# A minibinder for ribosomal protein uL23

A phenylalanine at the very end of the chain marked one edge of the site on the target, large ribosomal subunit protein uL23 from Halobacterium salinarum. Nearby lay methionines, valines and acidic side chains.

Target sequence: SSIIDYPLVTEKAMDEMDFQNKLQFIVDIDAAKPEIRDVVESEYDVTVVDVNTQITPEAEKKATVKLSAEDDAQDVASRIGVF

Starting design, a 78-residue minibinder: SEEILRRFRELQREAEREGKKELAEAYREAIKYLEALPSFENILNIAINILKNPDAPEEQLILYAKFLVRYGIKILAR

Structure prediction before any mutation:
């Protein structure tokens, strides 16, 4: 299985999709930014321009992934069905 | 599709009967976009995900319905 656990859907995540072309994921705690980029690009057929990670209070790793202008974060999330 | 819309209308009525006002309102808004975009695959995918997860927390179902609405607005604006 991939290092991506699940996409994160919150009001803030939806705002970032709308206005910043970003997707948010909970990922394996040990996942590195280049690894996250590679998996997101291959699994969702997108180009990633930036990856930021942080550790949540629940001890999970949250990845915020900015997509290229050629990709639309809302379209990608809708294609996935948002779980 | 007509079946998905029918099932979603039942979810909305059920939420009203159970007194889940915010959820019922979110579903009511989502229904408008399902009616406007009855064959748009990505809208249907979001609706199907909601229908497949009837025991999901109420707050999460509200967020999924809101995502459907936001995406529907975007598509109709194109």
């Amino acid at each position: 299985s991939s290092i991506i656990d699940y996409p994160l859907v919150t009001e803030k995540a939806m705002d970032e999709m709308d206005f910043q072309n970003k997707l948010q994921f909970i990922v394996d705690i040990d996942a590195a930014k280049p690894e996250i980029r590679d998996v997101v690009e291959s699994e969702y057929d997108v180009t990633v321009v930036d990856v930021n990670t942080q550790i949540t209070p629940e001890a999970e790793k949250k990845a915020t992934v900015k997509l290229s202008a050629e990709d639309d974060a809302q379209d990608v999330a809708s294609r996935i069905g948002v779980f | 599709s007509e079946e998905i819309l029918r099932r979603f209308r039942e979810l909305q009525r059920e939420a009203e009967r159970e007194g889940k006002k915010e959820l019922a309102e979110a579903y009511r808004e989502a229904i408008k976009y399902l009616e406007a975009l009855p064959s748009f695959e990505n809208i249907l995918n979001i609706a199907i995900n909601i229908l497949k997860n009837p025991d999901a927390p109420e707050e999460q179902l509200i967020l999924y319905a809101k995502f459907l609405v936001r995406y529907g607005i975007k598509i109709l604006a194109r």

Every structure and binding outcome here came from prediction, and none from measurement.

The binder met the target mainly through helices 3 and 4. From helix 3, Asn42, Ile46 and Asn49 reached the target's tail. From helix 4, Leu63, Tyr64, Phe67 and Tyr71 lay against the surface, while Lys66, Arg70, Lys74 and the terminal Arg78 paired with target acids. All replacements were made in the binder, each time starting from the current lead, the best design so far.

1. Glutamine in place of Asn42, tyrosine in place of Asn45, threonine in place of Asn49 and tyrosine in place of Arg70 ranked worse than the start. No reliable pose emerged. Arg70 had formed salt bridges with target Glu11, Asp15 and Asp18, which neutral tyrosine could not reproduce, though any of the replacements may have contributed.

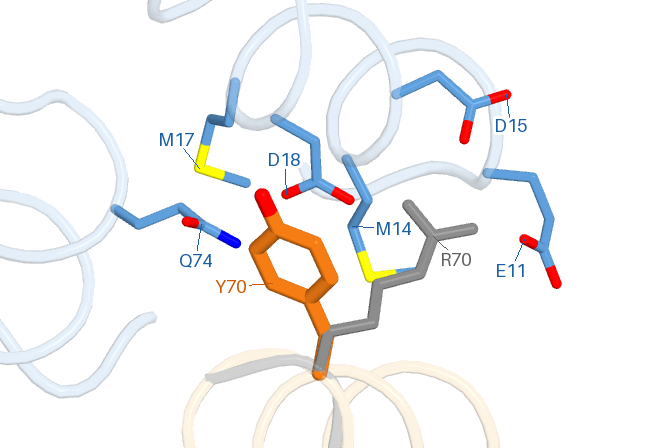
Tyrosine (orange) in place of Arg70 (gray), overlaid on the earlier pose near target Glu11, Asp15 and Asp18 (blue). These views use one predicted model apiece and draw its polar contacts as dashes; the text counts only contacts that most of the models share.

2. Glutamine in place of Arg7 and histidine in place of Asn53 were predicted to improve binding, and this design became the current lead. Asn53, on helix 3, had only grazed target Phe83, whereas histidine rested against it. Contact between the rings was a plausible but unisolated cause; position 7 had no lasting target contact.

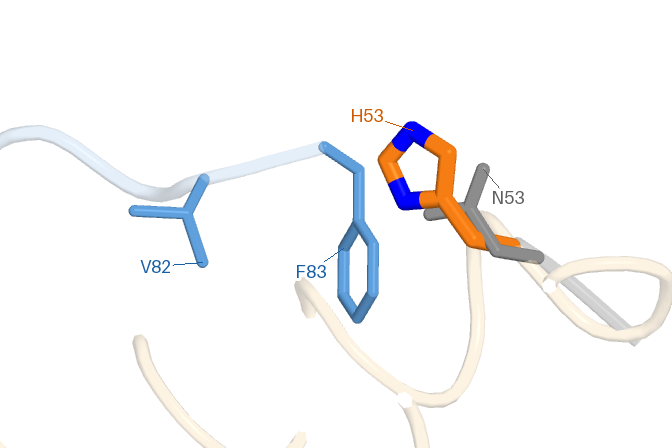
Histidine in place of Asn53, near target Val82 and Phe83.

3. Arginine in place of His53, serine in place of Asp55, asparagine in place of Leu63 and alanine in place of Leu76 ranked far worse. The binder could not be placed with confidence. Disturbing His53 against target Phe83, or Leu63 against target Thr10 and Glu11, may have been responsible.

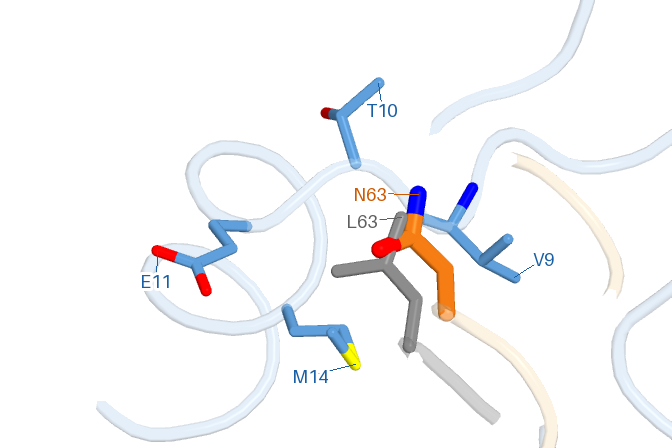
Asparagine in place of Leu63, near target Thr10 and Glu11.

4. Phenylalanine in place of Tyr27, asparagine in place of Phe40, glutamate in place of Lys52 and arginine in place of Pro54 ranked better, and all were carried forward. None of these positions steadily touched the target before or after, so the contacts did not explain the gain.

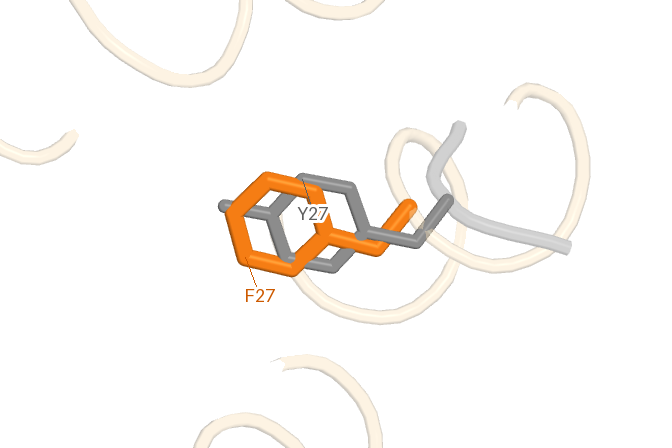
Phenylalanine in place of Tyr27, with no target residue close enough to show.

5. Lysine in place of Ala56, methionine in place of Tyr64, alanine in place of Arg70 and tyrosine in place of Arg78 were predicted to be severely damaging. The pose was uncertain. Both arginines had paired with acids, Arg78 with target Asp72 and Asp75, so their lost charge was a likely contributor.

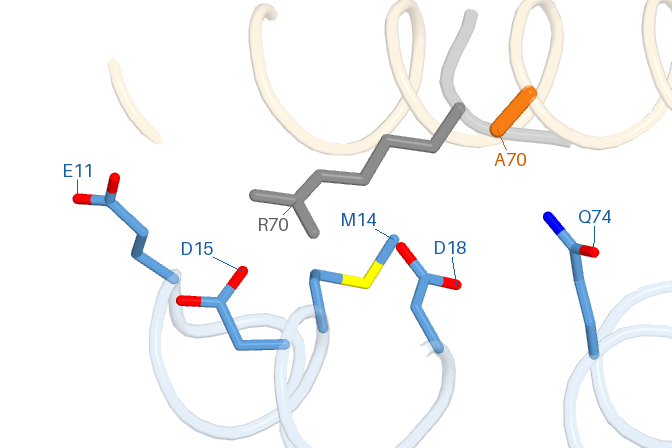
Alanine in place of Arg70, near target Glu11, Asp15 and Asp18.

6. Valine in place of Leu63 and tyrosine in place of Lys66 were predicted to diminish binding. Valine touched target Val9, Thr10 and Met14 but no longer Glu11, and tyrosine only brushed Met14. The salt bridges from Lys66 and Arg70 to target Glu11 both vanished, suggesting a cost for leaving that acid unpaired.

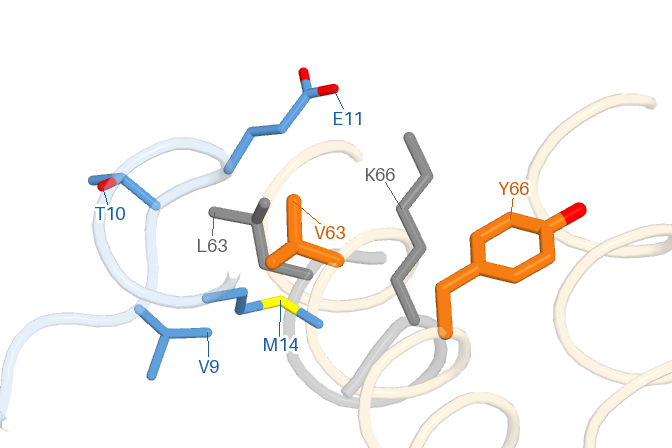
Valine and tyrosine in place of Leu63 and Lys66, near target Glu11 and Met14.

7. With tyrosine in place of Asn42 and valine in place of Phe67, the design ranked far worse. It had no dependable pose. Phe67 had spanned target Met14, Met17, Ala77, Ser78 and Val82, a largely nonpolar patch that valine was probably too small to cover. Asn42's hydrogen bond to target Ser78 may also have mattered.

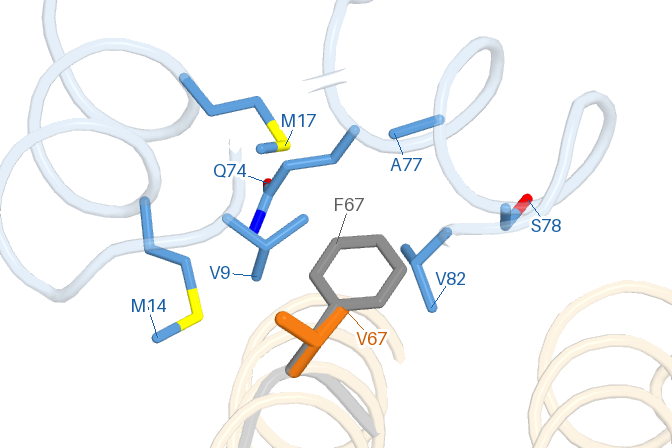
Valine in place of Phe67, overlaid on the earlier pose near target Met14, Met17 and Val82.

8. Aspartate in place of Asn45, phenylalanine in place of Asn49, leucine in place of Gln60 and glycine in place of Arg70 were predicted to impair binding greatly. The complex was not confidently modelled. Besides Arg70's charge, the design gave up asparagines that had hydrogen-bonded to the target backbone at Ser78 and Val82.

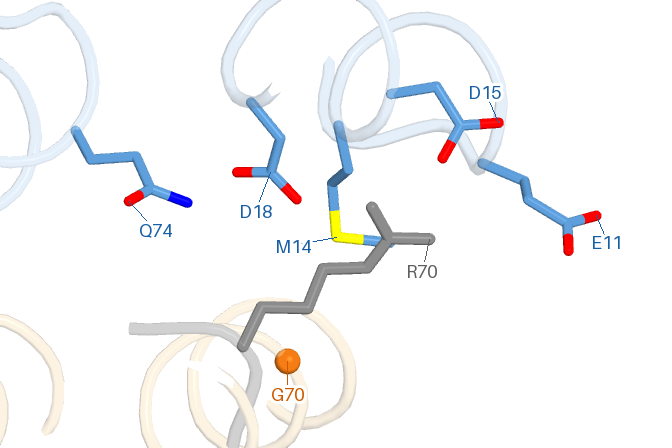
Glycine in place of Arg70, near target Glu11, Asp15 and Asp18.

9. Lysine in place of Ala56 and phenylalanine in place of Leu61 ranked worse. Ala56, in the loop before helix 4, had sat against target Phe83, and Leu61 had just reached it. Neither larger successor kept contact, and Tyr64 lost its hydrogen bond to target Val82's backbone, perhaps reflecting a looser fit around the tail.

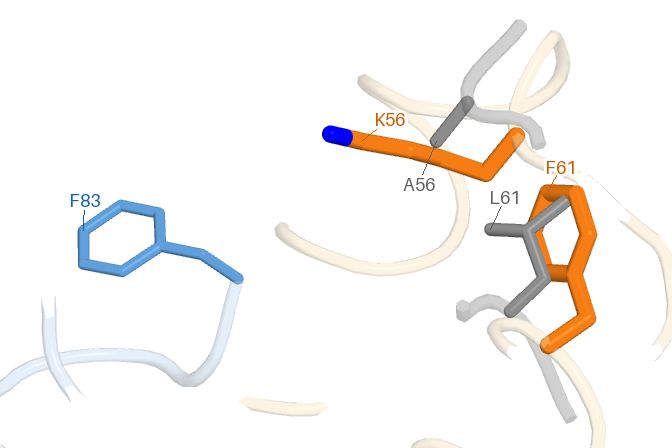
Lysine and phenylalanine in place of Ala56 and Leu61, near target Phe83.

10. Glutamate in place of Asn42 and leucine in place of Ile43 were predicted to impair binding. Glutamate still touched target Ser78 but lacked asparagine's hydrogen bond, while position 43 stayed out of contact. A new salt bridge from Lys74 to target Asp75 apparently did not compensate.

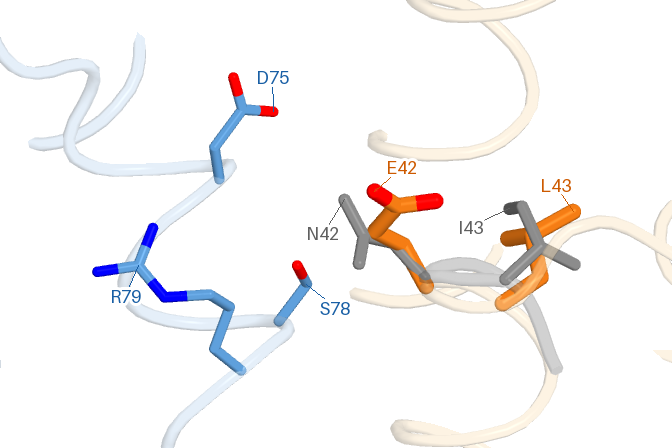
Glutamate and leucine in place of Asn42 and Ile43, near target Asp75, Ser78 and Arg79.

11. Valine in place of Phe67 and arginine in place of Lys74 ranked far worse. The pose was unresolved. Arginine preserved the charge that Lys74 had offered target Asp72, so the missing ring, shared with design 7, was the likelier cause.

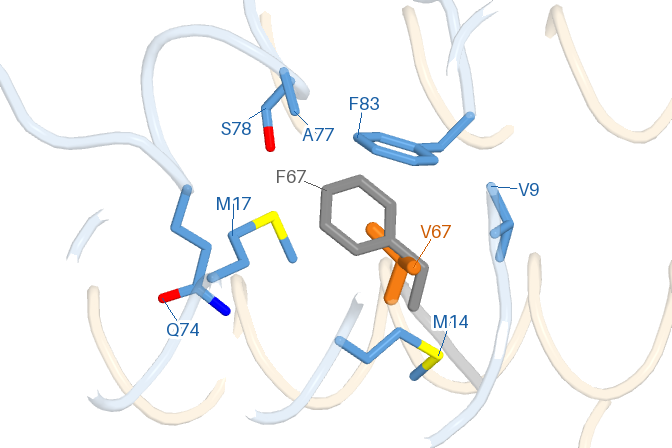
Valine in place of Phe67, near target Met14, Met17 and Ala77.

12. Glutamate in place of both Tyr64 and Arg70, phenylalanine in place of Tyr71 and arginine in place of Lys74 were predicted to be highly damaging. No trustworthy pose was found. Glutamate at 70 would be expected to repel the target's acids, and phenylalanine lacked the hydroxyl for Tyr71's hydrogen bond to target Asp75.

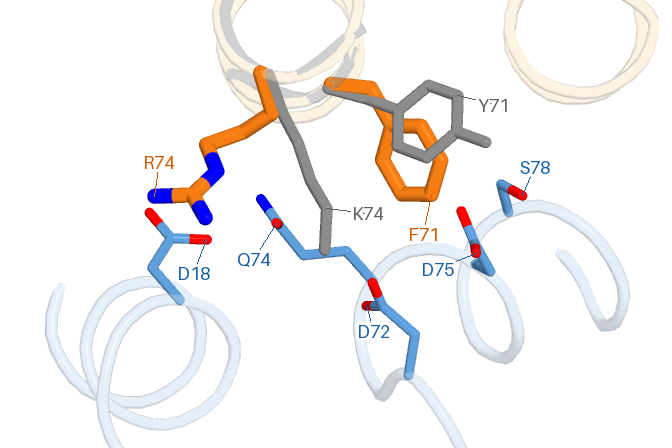
Phenylalanine and arginine in place of Tyr71 and Lys74, overlaid on the earlier pose near target Asp72, Gln74 and Asp75.

13. Lysine in place of Leu61 and histidine in place of Arg70 ranked far worse. Histidine stayed against target Met14 and hydrogen-bonded to Asp18 and Gln74, but arginine's salt bridges disappeared, as did Lys66's to target Glu11. A shorter, mostly neutral side chain seemed a poor substitute. Lys61 made no lasting target contact.

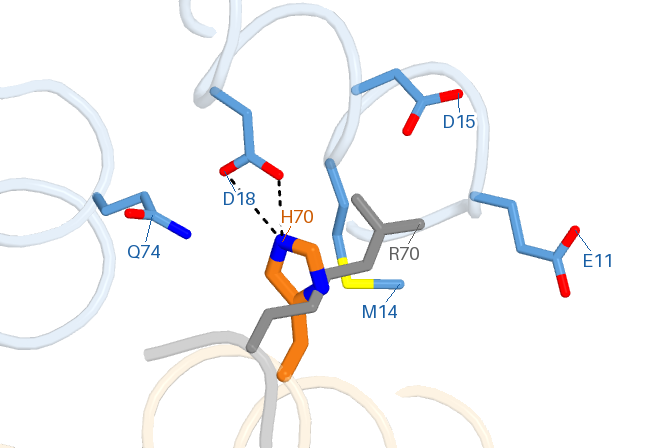
Histidine in place of Arg70, near target Met14, Asp18 and Gln74.

14. Phenylalanine in place of Tyr64 and proline in place of Arg70 were predicted to diminish binding sharply. The binder's placement was uncertain. Proline removed the charge and probably distorted helix 4, obscuring any effect of losing Tyr64's hydroxyl.

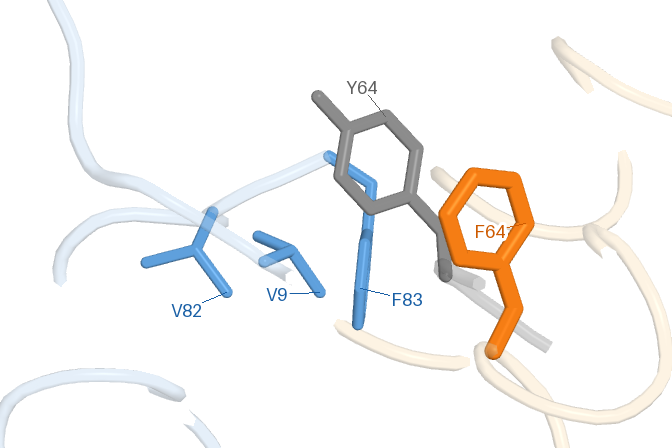
Phenylalanine in place of Tyr64, near target Val9, Val82 and Phe83.

15. Arginine in place of Glu22 and glycine in place of Tyr64 were predicted to boost binding greatly, and both entered the current lead. Tyr64 had lain against target Val9, Val82 and Phe83; glycine scarcely reached Val82. Yet Leu61 now settled against target Phe83, and Asn49's packing shifted from Phe83 to Gly81. Removing the ring may have let the target's tail seat better, although Arg22, without steady contact, could have helped indirectly.

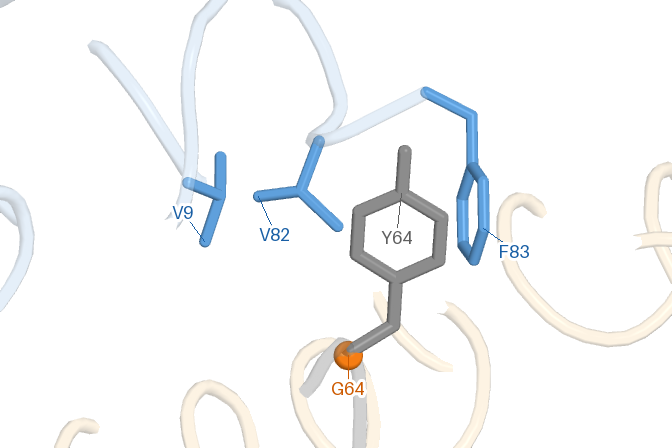
Glycine in place of Tyr64, near target Val9, Val82 and Phe83.

16. Serine in place of Leu63 and isoleucine in place of Arg70 ranked far worse. Serine touched target Val9 instead of Thr10 and Glu11. Isoleucine kept contact with target Met14 but formed no salt bridges, suggesting that nonpolar contact alone was insufficient at position 70.

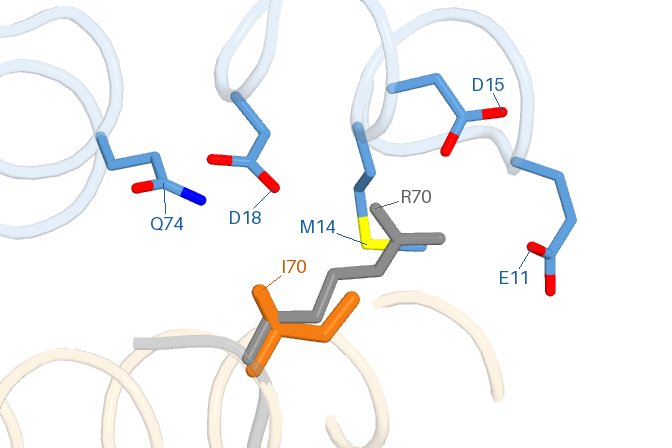
Isoleucine in place of Arg70, near target Glu11, Met14, Asp15 and Asp18.

17. Asparagine in place of His53 and alanine in place of Arg54 were predicted to be very damaging. Asparagine still lay against target Phe83, and position 54 remained out of contact. Arg78 lost its salt bridge to target Asp72, but the local contacts hardly explained so large a decline.

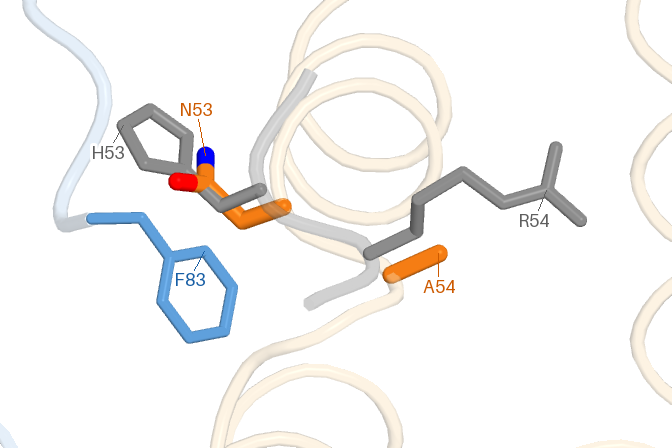
Asparagine and alanine in place of His53 and Arg54, near target Phe83.

18. With alanine in place of Asn49 and tyrosine in place of Arg78, the design ranked far worse. Asn49's hydrogen bonds to the backbone of target Val82 and Phe83 were lost, along with Asn45's backbone bonds nearby. Tyrosine gave up the salt bridges to target Asp72 and Asp75. Either loss could have been decisive.

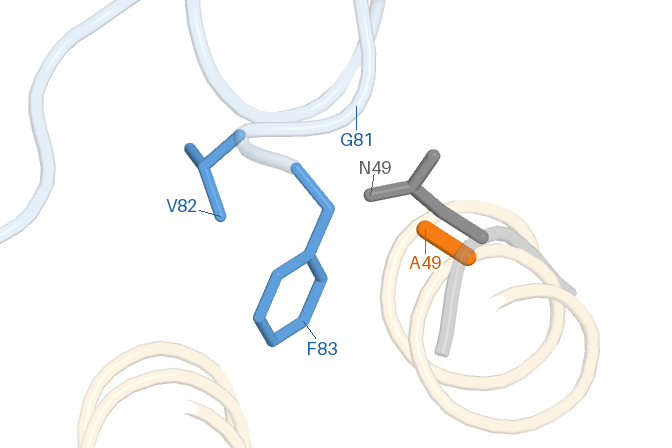
Alanine in place of Asn49, near target Gly81, Val82 and Phe83.

19. Histidine in place of both Asn42 and Arg70, methionine in place of Leu61 and tyrosine in place of Lys66 were predicted to impair binding severely. Met61 retained contact with target Phe83, and His42 hydrogen-bonded to target Asp75 instead of Ser78. Positions 66 and 70 lost their salt bridges, probably the main cost.

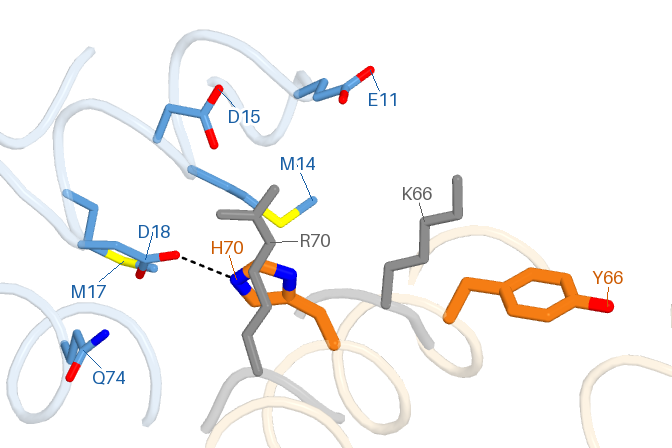
Histidine and tyrosine in place of Arg70 and Lys66, near target Glu11, Asp15 and Asp18.

The best overall was design 15, which ranked far better than the start and had a confidently predicted interface. It carried Gln7, Arg22, Phe27, Asn40, Glu52, His53, Arg54 and Gly64.

Final sequence: SEEILRQFRELQREAEREGKKRLAEAFREAIKYLEALPSNENILNIAINILEHRDAPEEQLILGAKFLVRYGIKILAR

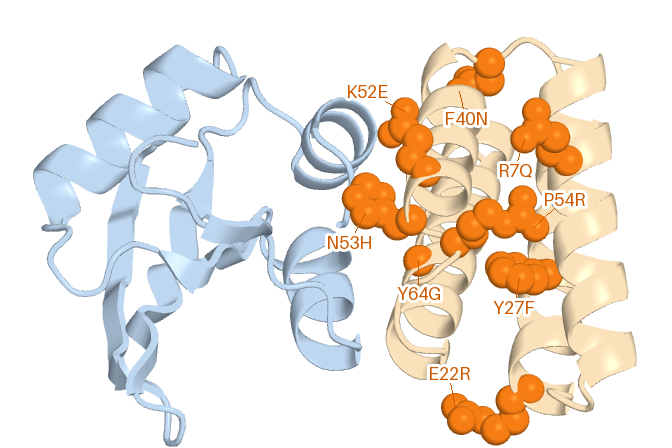
The final complex, with the target pale blue, the binder pale orange and side chains that differ from the start as orange spheres.

The predictions favored an aromatic centre flanked by positive charge. Binder Phe67 covered the patch around target Met14, Met17 and Val82, with Leu63 against target Thr10 and Glu11, and Tyr71 hydrogen-bonded to target Asp75. Long basic side chains served each acidic cluster: Lys66 and Arg70 for target Glu11, Asp15 and Asp18, and Lys74 and Arg78 for target Asp72 and Asp75.

Along the target's tail, the predictions favored hydrogen-bonding asparagines at binder positions 42, 45 and 49, glycine at 64, and a cradle of Ile50, His53, Ala56 and Leu61 for target Phe83. They disfavored designs that replaced Arg70, shrank Phe67, removed the charge at 66 or 78, or put lysine at 56. Because replacements always came in groups, each of these preferences remained an inference, the most consistently supported being to keep arginine at position 70.